The target is the BRCT domain of DNA nucleotidylexotransferase from the chicken, Gallus gallus. Its binding site is a mostly helical surface, where a hydrophobic patch lies among charged and polar side chains.

Target sequence: GYEIKFNKLVIFIMQRKMGMTRRTFLMELARSKGFRVESELSDSVTHIVAENNSYPEVLDWLKGQAVGDSSRFEILDISWLTACMEMGRPVDLEKKYH

Starting minibinder, 91 residues: MTPEEILRFRRAMLRKRRRLPPEAREILRRVKELAERLRRVVERLERGGLDPEERERLEEEAQRIKDDVYWLYIKFDDQIEEARRREEAEA

Predicted complex (target, then binder):
């Protein structure tokens, strides 16, 4: 089915510096567009999306999450996710989203 | 979210802040309009008797309304944060 085409992307929205309600609405909106969004950080997550966090801040936050190898994640700004939702599909990873 | 959940959340936002920026207040008014439209679409879907094409069109309309509400609440949150920053700058 249609939902299968996004199975390789598993998005986690980082809540640090983001209100719980805003995160919930972003998750609901992304899911409505066909994206797989996990509420908890897990082994299946491929993309971490953050707002108002620098790359070093995300890496530091990940150390507190007891994840083994943070290099396995694509770490992106929320603007990547909103662009994906506007396009209805994953957009190319560009430096401006990091 | 159901129409009732959308309206409950809207009332909670109005109750928590006695003064809302004009832009945020307008967003909540539009959310109310969209929630009322969503309720009518959902009620029609629940009554049944629709051919498959009409049912599909109404389901698509319901999803579009929900997406619009979610975007409006994201914008609402942005307006609240902008107002907070202005108040801090004036202190």
């Amino acid at each position: 089915g249609y939902e299968i085409k996004f199975n390789k992307l598993v998005i986690f929205i980082m809540q640090r510096k983001m209100g719980m309600t805003r995160r919930t609405f972003l998750m609901e909106l992304a899911r409505s567009k066909g994206f797989r969004v996990e509420s908890e950080l897990s082994d299946s997550v491929t993309h971490i999306v953050a707002e108002n966090n620098s790359y070093p801040e995300v890496l530091d936050w990940l150390k507190g999450q007891a994840v083994g190898d943070s290099s396995r994640f694509e770490i992106l700004d929320i603007s990547w996710l909103t662009a994906c939702m506007e396009m209805g599909r994953p957009v190319d990873l560009e430096k401006k989203y990091h | 979210m159901t129409p009732e959940e959308i309206l409950r959340f809207r009332r909670a936002m109005l109750r928590k802040r006695r003064r809302l920026p004009p832009e945020a207040r307008e967003i909540l008014r539009r959310v109310k309009e969209l929630a009322e439209r969503l309720r009518r679409v959902v009620e029609r879907l629940e009554r049944g008797g629709l051919d498959p094409e009409e049912r599909e069109r109404l389901e698509e309309e319901a999803q579009r309304i929900k997406d619009d509400v979610y975007w409006l609440y994201i914008k609402f949150d942005d307006q609240i944060e902008e107002a907070r920053r202005r108040e801090e700058a004036e202190a």

All structures and binding effects described here are computed, and none has been measured.

The starting binder meets the target mainly through its third helix, with a contribution from the first. Each design makes one replacement in the parent sequence, meaning the best sequence so far, and is compared with that parent.

The first design makes the replacement Asp67→Leu in the third helix. The aspartate lies against target Leu29, hydrogen-bonds to Ser32 and forms a salt bridge with Lys33. One would expect this variant to bind far more weakly than the parent sequence. It has no reliable modelled placement on the target, but leucine can make neither polar interaction, which probably accounts for the loss.

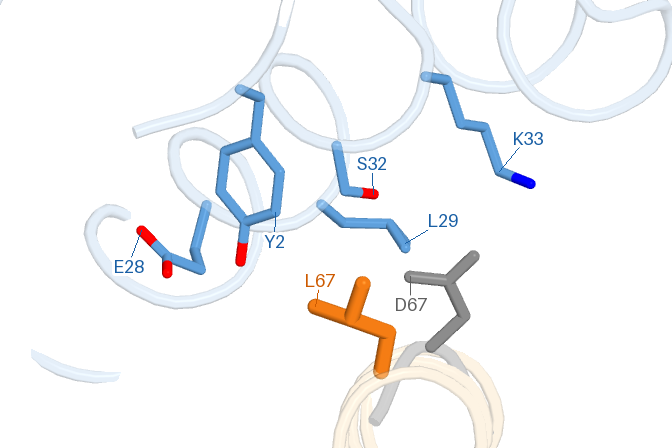
Asp67→Leu near target Leu29, Ser32 and Lys33, with the old side chain in gray, the new one in orange and target residues in blue. Throughout, dashed lines are the polar contacts of just the one model drawn; the text follows the consensus of the predictions, so the two can differ.

One turn along the helix, Trp71→Tyr changes a residue that rests on target Leu29, Thr82 and Met85. Modelling suggests that the binder loses affinity. Its position on the target becomes uncertain, perhaps because tyrosine's single ring covers less of this largely nonpolar patch than tryptophan's fused rings do.

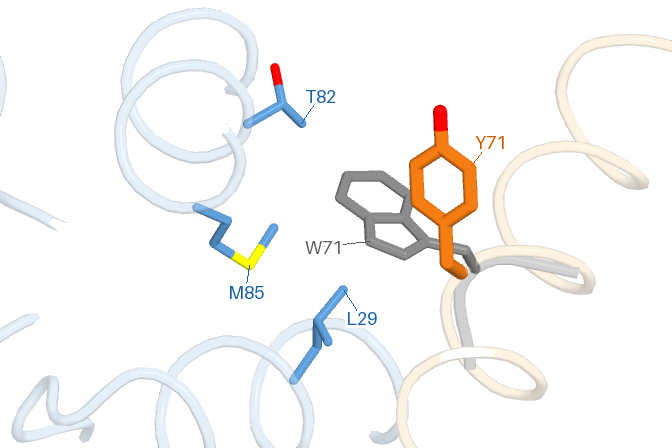
Trp71→Tyr beside target Leu29, Thr82 and Met85.

Consider Asp77→Pro, at a third-helix aspartate that leans on target Arg22 and pairs with its charge. Predicted affinity is about the same, and the parent sequence stays. Proline only grazes Arg22, while binder Ile74 gains contact with target Leu29. The salt bridge appears dispensable, and even a residue that usually disturbs helices is tolerated.

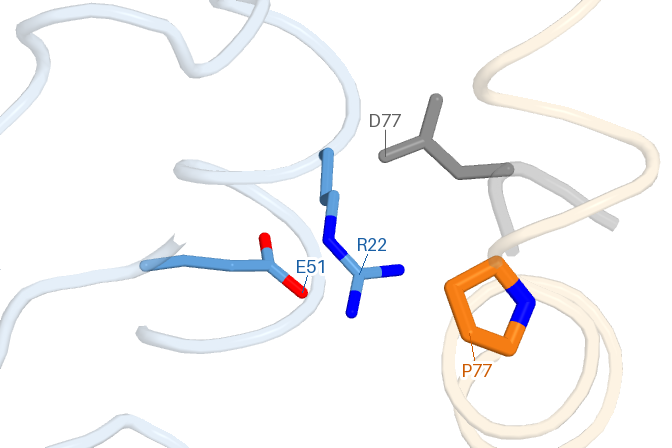
Asp77→Pro near target Arg22 and Glu51, with the old binder overlaid on the new pose.

Next door, Asp78→Val replaces another salt-bridge partner of target Arg22. Computed affinity turns out far lower. No dependable bound arrangement emerges. Valine has no charge to offer the arginine, so this aspartate may matter much more than its neighbour.

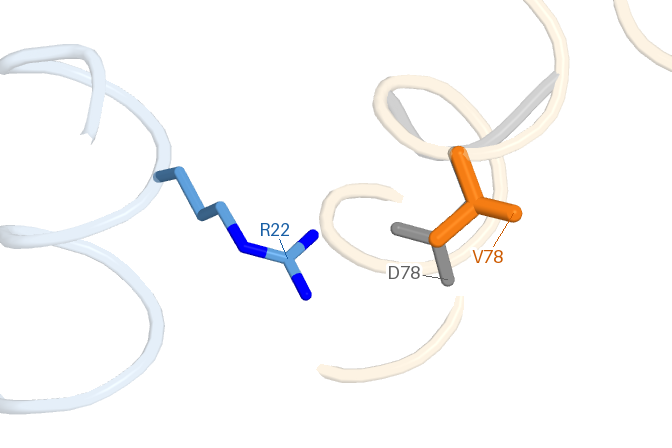
Asp78→Val beside target Arg22, with the variant overlaid on the parent's pose.

Trp71→Ile puts an aliphatic side chain where tryptophan meets target Leu29, Thr82 and Met85. Grafting it onto the parent sequence greatly loosens the predicted grip. The binder cannot be placed with confidence. Together with the tyrosine result, this suggests that the position needs a broad aromatic surface, which hydrophobicity alone cannot replace.

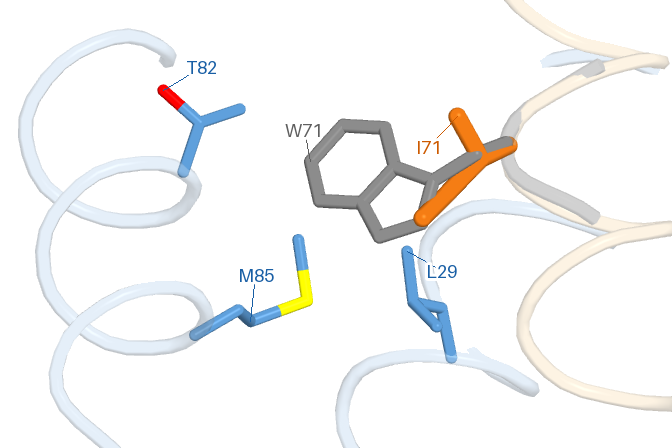
Trp71→Ile near target Leu29, Thr82 and Met85, with the variant overlaid on the parent's pose.

The Ile74→Asn design changes a third-helix residue that sits against target Leu26 and has a backbone hydrogen bond with Arg22. It is predicted to be the weaker binder. Its contacts cannot be assigned reliably, but a polar amide is probably a poor partner for the target's leucine.

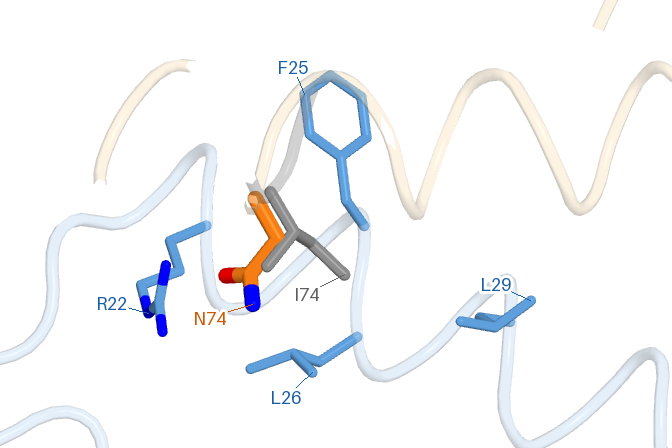
Ile74→Asn among target Arg22, Phe25, Leu26 and Leu29, with the variant overlaid on the parent's pose.

Ile74→Tyr places an aromatic ring at the same position, by target Leu26 and Arg22. One would expect it to bind much more weakly than the parent sequence. Again, the modelled complex is uncertain. Tyrosine may be too bulky where asparagine is too polar, pointing to a need for a compact hydrophobic side chain.

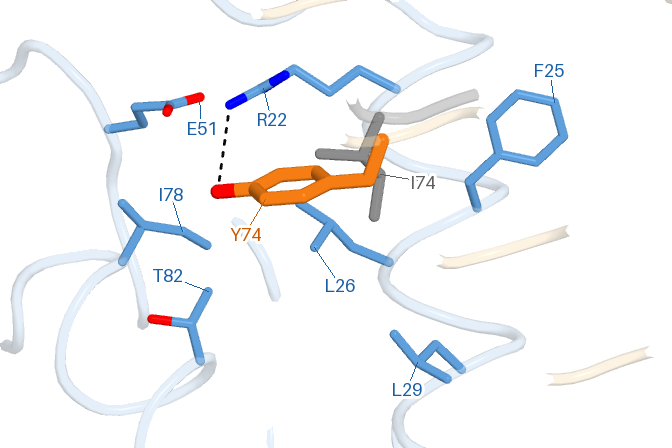
Ile74→Tyr with surrounding target residues, including Arg22, Phe25, Leu26 and Leu29.

Earlier in the third helix, Gln63→Ser shortens a side chain that only brushes target Ser32. Modelling suggests a large gain in affinity, and this design becomes the parent sequence. Serine makes no lasting target contact, although binder Tyr73 now meets target Thr21. Removing the longer side chain may let the helix settle more favorably, but the contacts do not fully explain the gain.

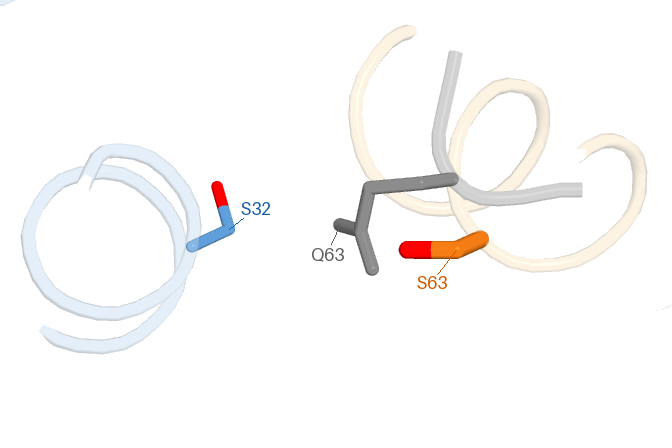
Gln63→Ser beside target Ser32.

With Ser63 in place, consider Asp78→Glu. The aspartate pairs with target Arg22 and lies near the like charge of target Glu51. Predicted affinity is sharply lowered. Glutamate keeps the salt bridge, but binder Tyr73 loses its contact with target Thr21. Since valine also fares badly, the position seems to need both the charge and the short reach of aspartate.

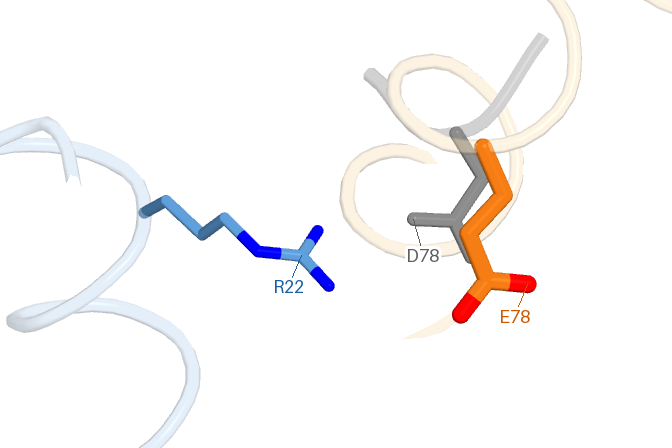
Asp78→Glu beside target Arg22.

Met1→Glu alters the loop at the binder's amino terminus, where methionine lies against target Phe25 in the current parent. Computed affinity turns out far lower. Glutamate finds no stable partner on the target, plausibly because a carboxylate prefers water to an aromatic surface.

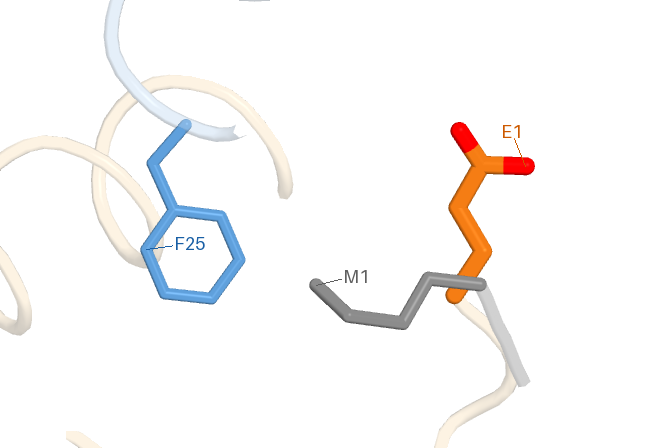
Met1→Glu near target Phe25.

Asp77→Gly removes a side chain that forms a salt bridge with target Arg22. This replacement leaves the predicted grip about unchanged and is not carried forward. Glycine scarcely reaches Arg22. Binder Ile74 gains contact with target Phe25, while binder Tyr73 parts from target Thr21. As with proline, the result suggests that this salt bridge adds little.

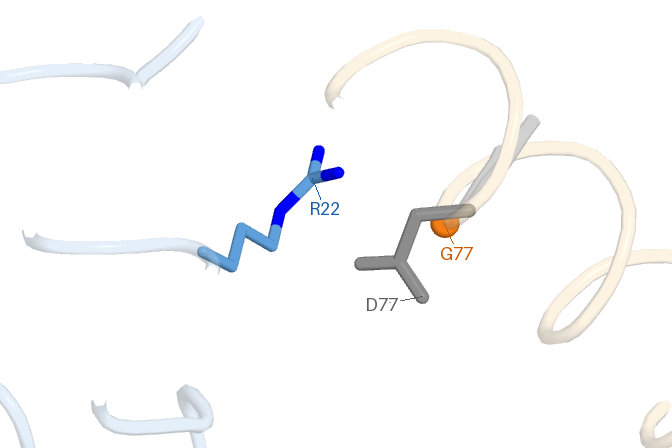
Asp77→Gly beside target Arg22.

The Phe9→Leu design changes a first-helix residue that rests against target Phe25. It is predicted to be the stronger binder and becomes the parent sequence, keeping Ser63. Leucine maintains the contact, and binder Ile74 now reaches Phe25 too. A smaller nonpolar side chain may let the two helices fit more comfortably around the target's ring.

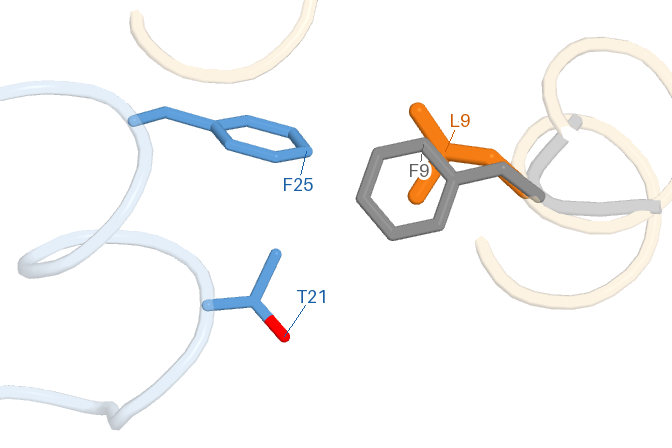
Phe9→Leu near target Thr21 and Phe25.

Pro52→Asp falls near the start of the third helix, where proline has no persistent contact with the target. One would expect the variant to bind about as tightly, so the parent sequence stays. Aspartate makes no lasting contact either, as fits a position away from the interface.

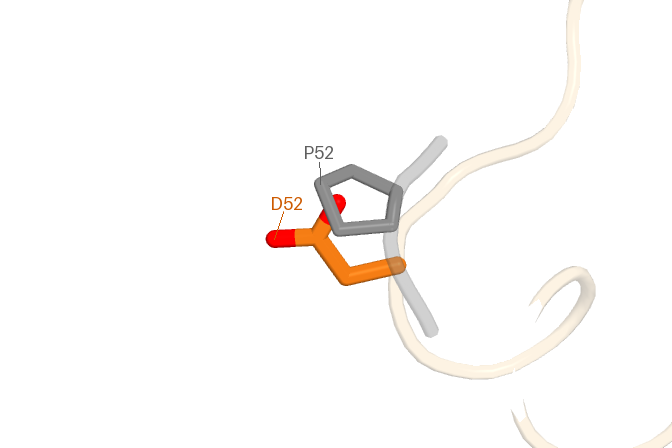
Pro52→Asp, with no target residue close enough to be drawn.

Tyr73→Gln replaces a third-helix ring that now lies across target Thr21, Arg22 and Phe25. Modelling suggests that the binder loses much of its affinity. No trustworthy bound structure results. Glutamine probably cannot supply the wide, flat surface that spans these residues.

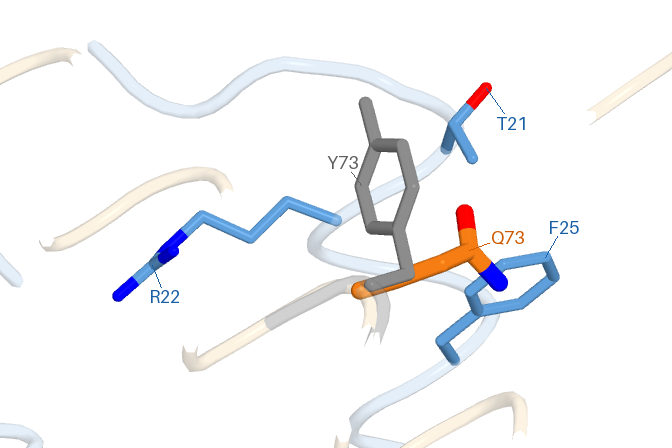
Tyr73→Gln near target Thr21, Arg22 and Phe25, with the variant overlaid on the parent's pose.

Consider Leu9→Arg, which puts a charge where the first helix touches target Phe25. Predicted affinity is greatly lowered. Arginine only skims target Thr21 and Phe25. Binder Tyr70 also loses contact with target Leu29, and binder Tyr73 with target Thr21 and Arg22. A long, charged residue here seems to unsettle neighbouring packing that leucine supports.

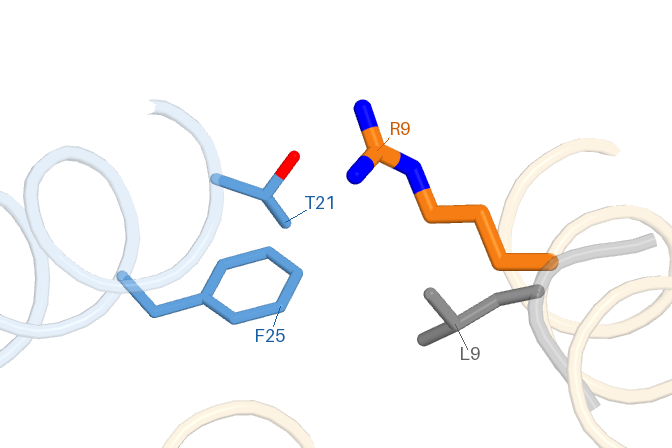
Leu9→Arg near target Thr21 and Phe25.

Toward the end of the third helix, Arg85→Tyr changes a residue in marginal contact with target Asn52. Computed affinity turns out essentially unchanged, and the parent sequence keeps its arginine. Tyrosine has no consistent target contact, suggesting that this peripheral position contributes little.

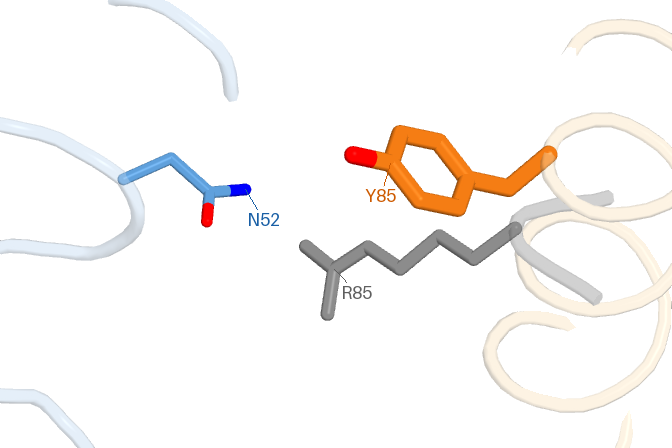
Arg85→Tyr near target Asn52.

Tyr70→Arg replaces a third-helix ring that sits against target Phe25, Glu28 and Leu29. Grafting it onto the parent sequence improves the predicted grip, and the replacement is kept. Arginine touches the same residues and adds a salt bridge with Glu28, while binder Ile74 shifts its packing from target Phe25 to Arg22. The likely advantage is that arginine's hydrocarbon stem preserves the packing while its charged tip complements the glutamate.

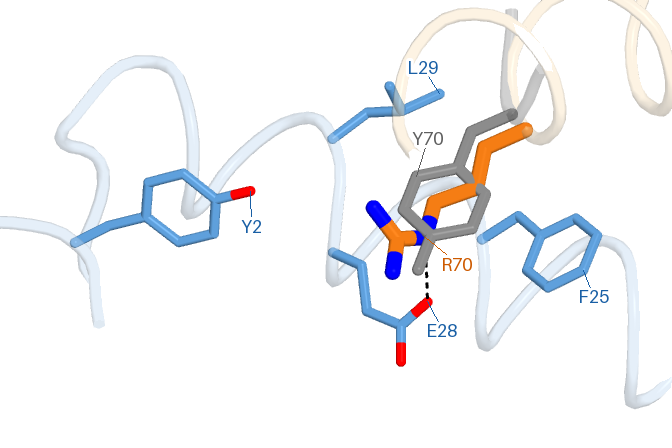
Tyr70→Arg among target Tyr2, Phe25, Glu28 and Leu29.

The best design overall combines Phe9→Leu, Gln63→Ser and Tyr70→Arg. It is predicted to bind far better than the starting design, and its interface is modelled with confidence.

Final sequence: MTPEEILRLRRAMLRKRRRLPPEAREILRRVKELAERLRRVVERLERGGLDPEERERLEEEASRIKDDVRWLYIKFDDQIEEARRREEAEA

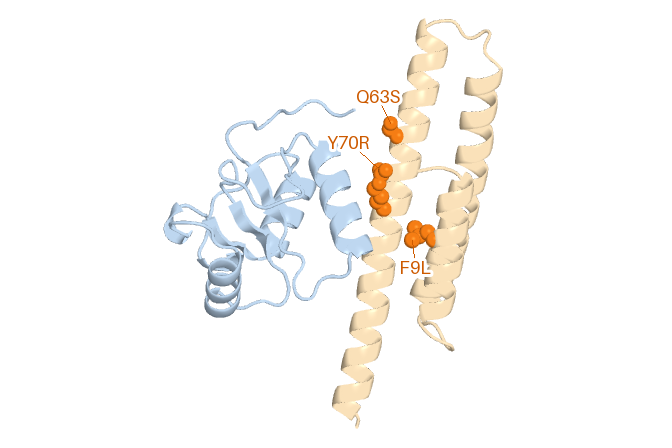
The final complex, with the target in pale blue, the binder in pale orange and side chains that differ from the start as orange spheres.

For this target, the predictions favor a binder that covers the hydrophobic patch with carefully sized side chains. Binder Trp71 supplies a large ring system against target Leu29 and Met85, and binder Tyr73 spans target Thr21, Arg22 and Phe25. Compact nonpolar residues suit binder position 74, where isoleucine meets target Leu26, and position 9, where leucine meets target Phe25. Methionine is also favored over glutamate at binder position 1.

Around that patch, the predictions favor well-placed polar partners: binder Asp67 for target Ser32, binder Arg70 for target Glu28, and binder Asp78 for target Arg22. Serine is preferred to glutamine at binder position 63, while positions 52, 77 and 85 tolerate the replacements tried. The changes to avoid in the binder are shrinking Trp71, removing the ring of Tyr73, making position 74 polar or bulky, putting charged side chains at positions 1 or 9, and swapping Asp67 or Asp78 for a hydrophobic residue. At position 78, even keeping the charge on a longer side chain is predicted to weaken binding greatly.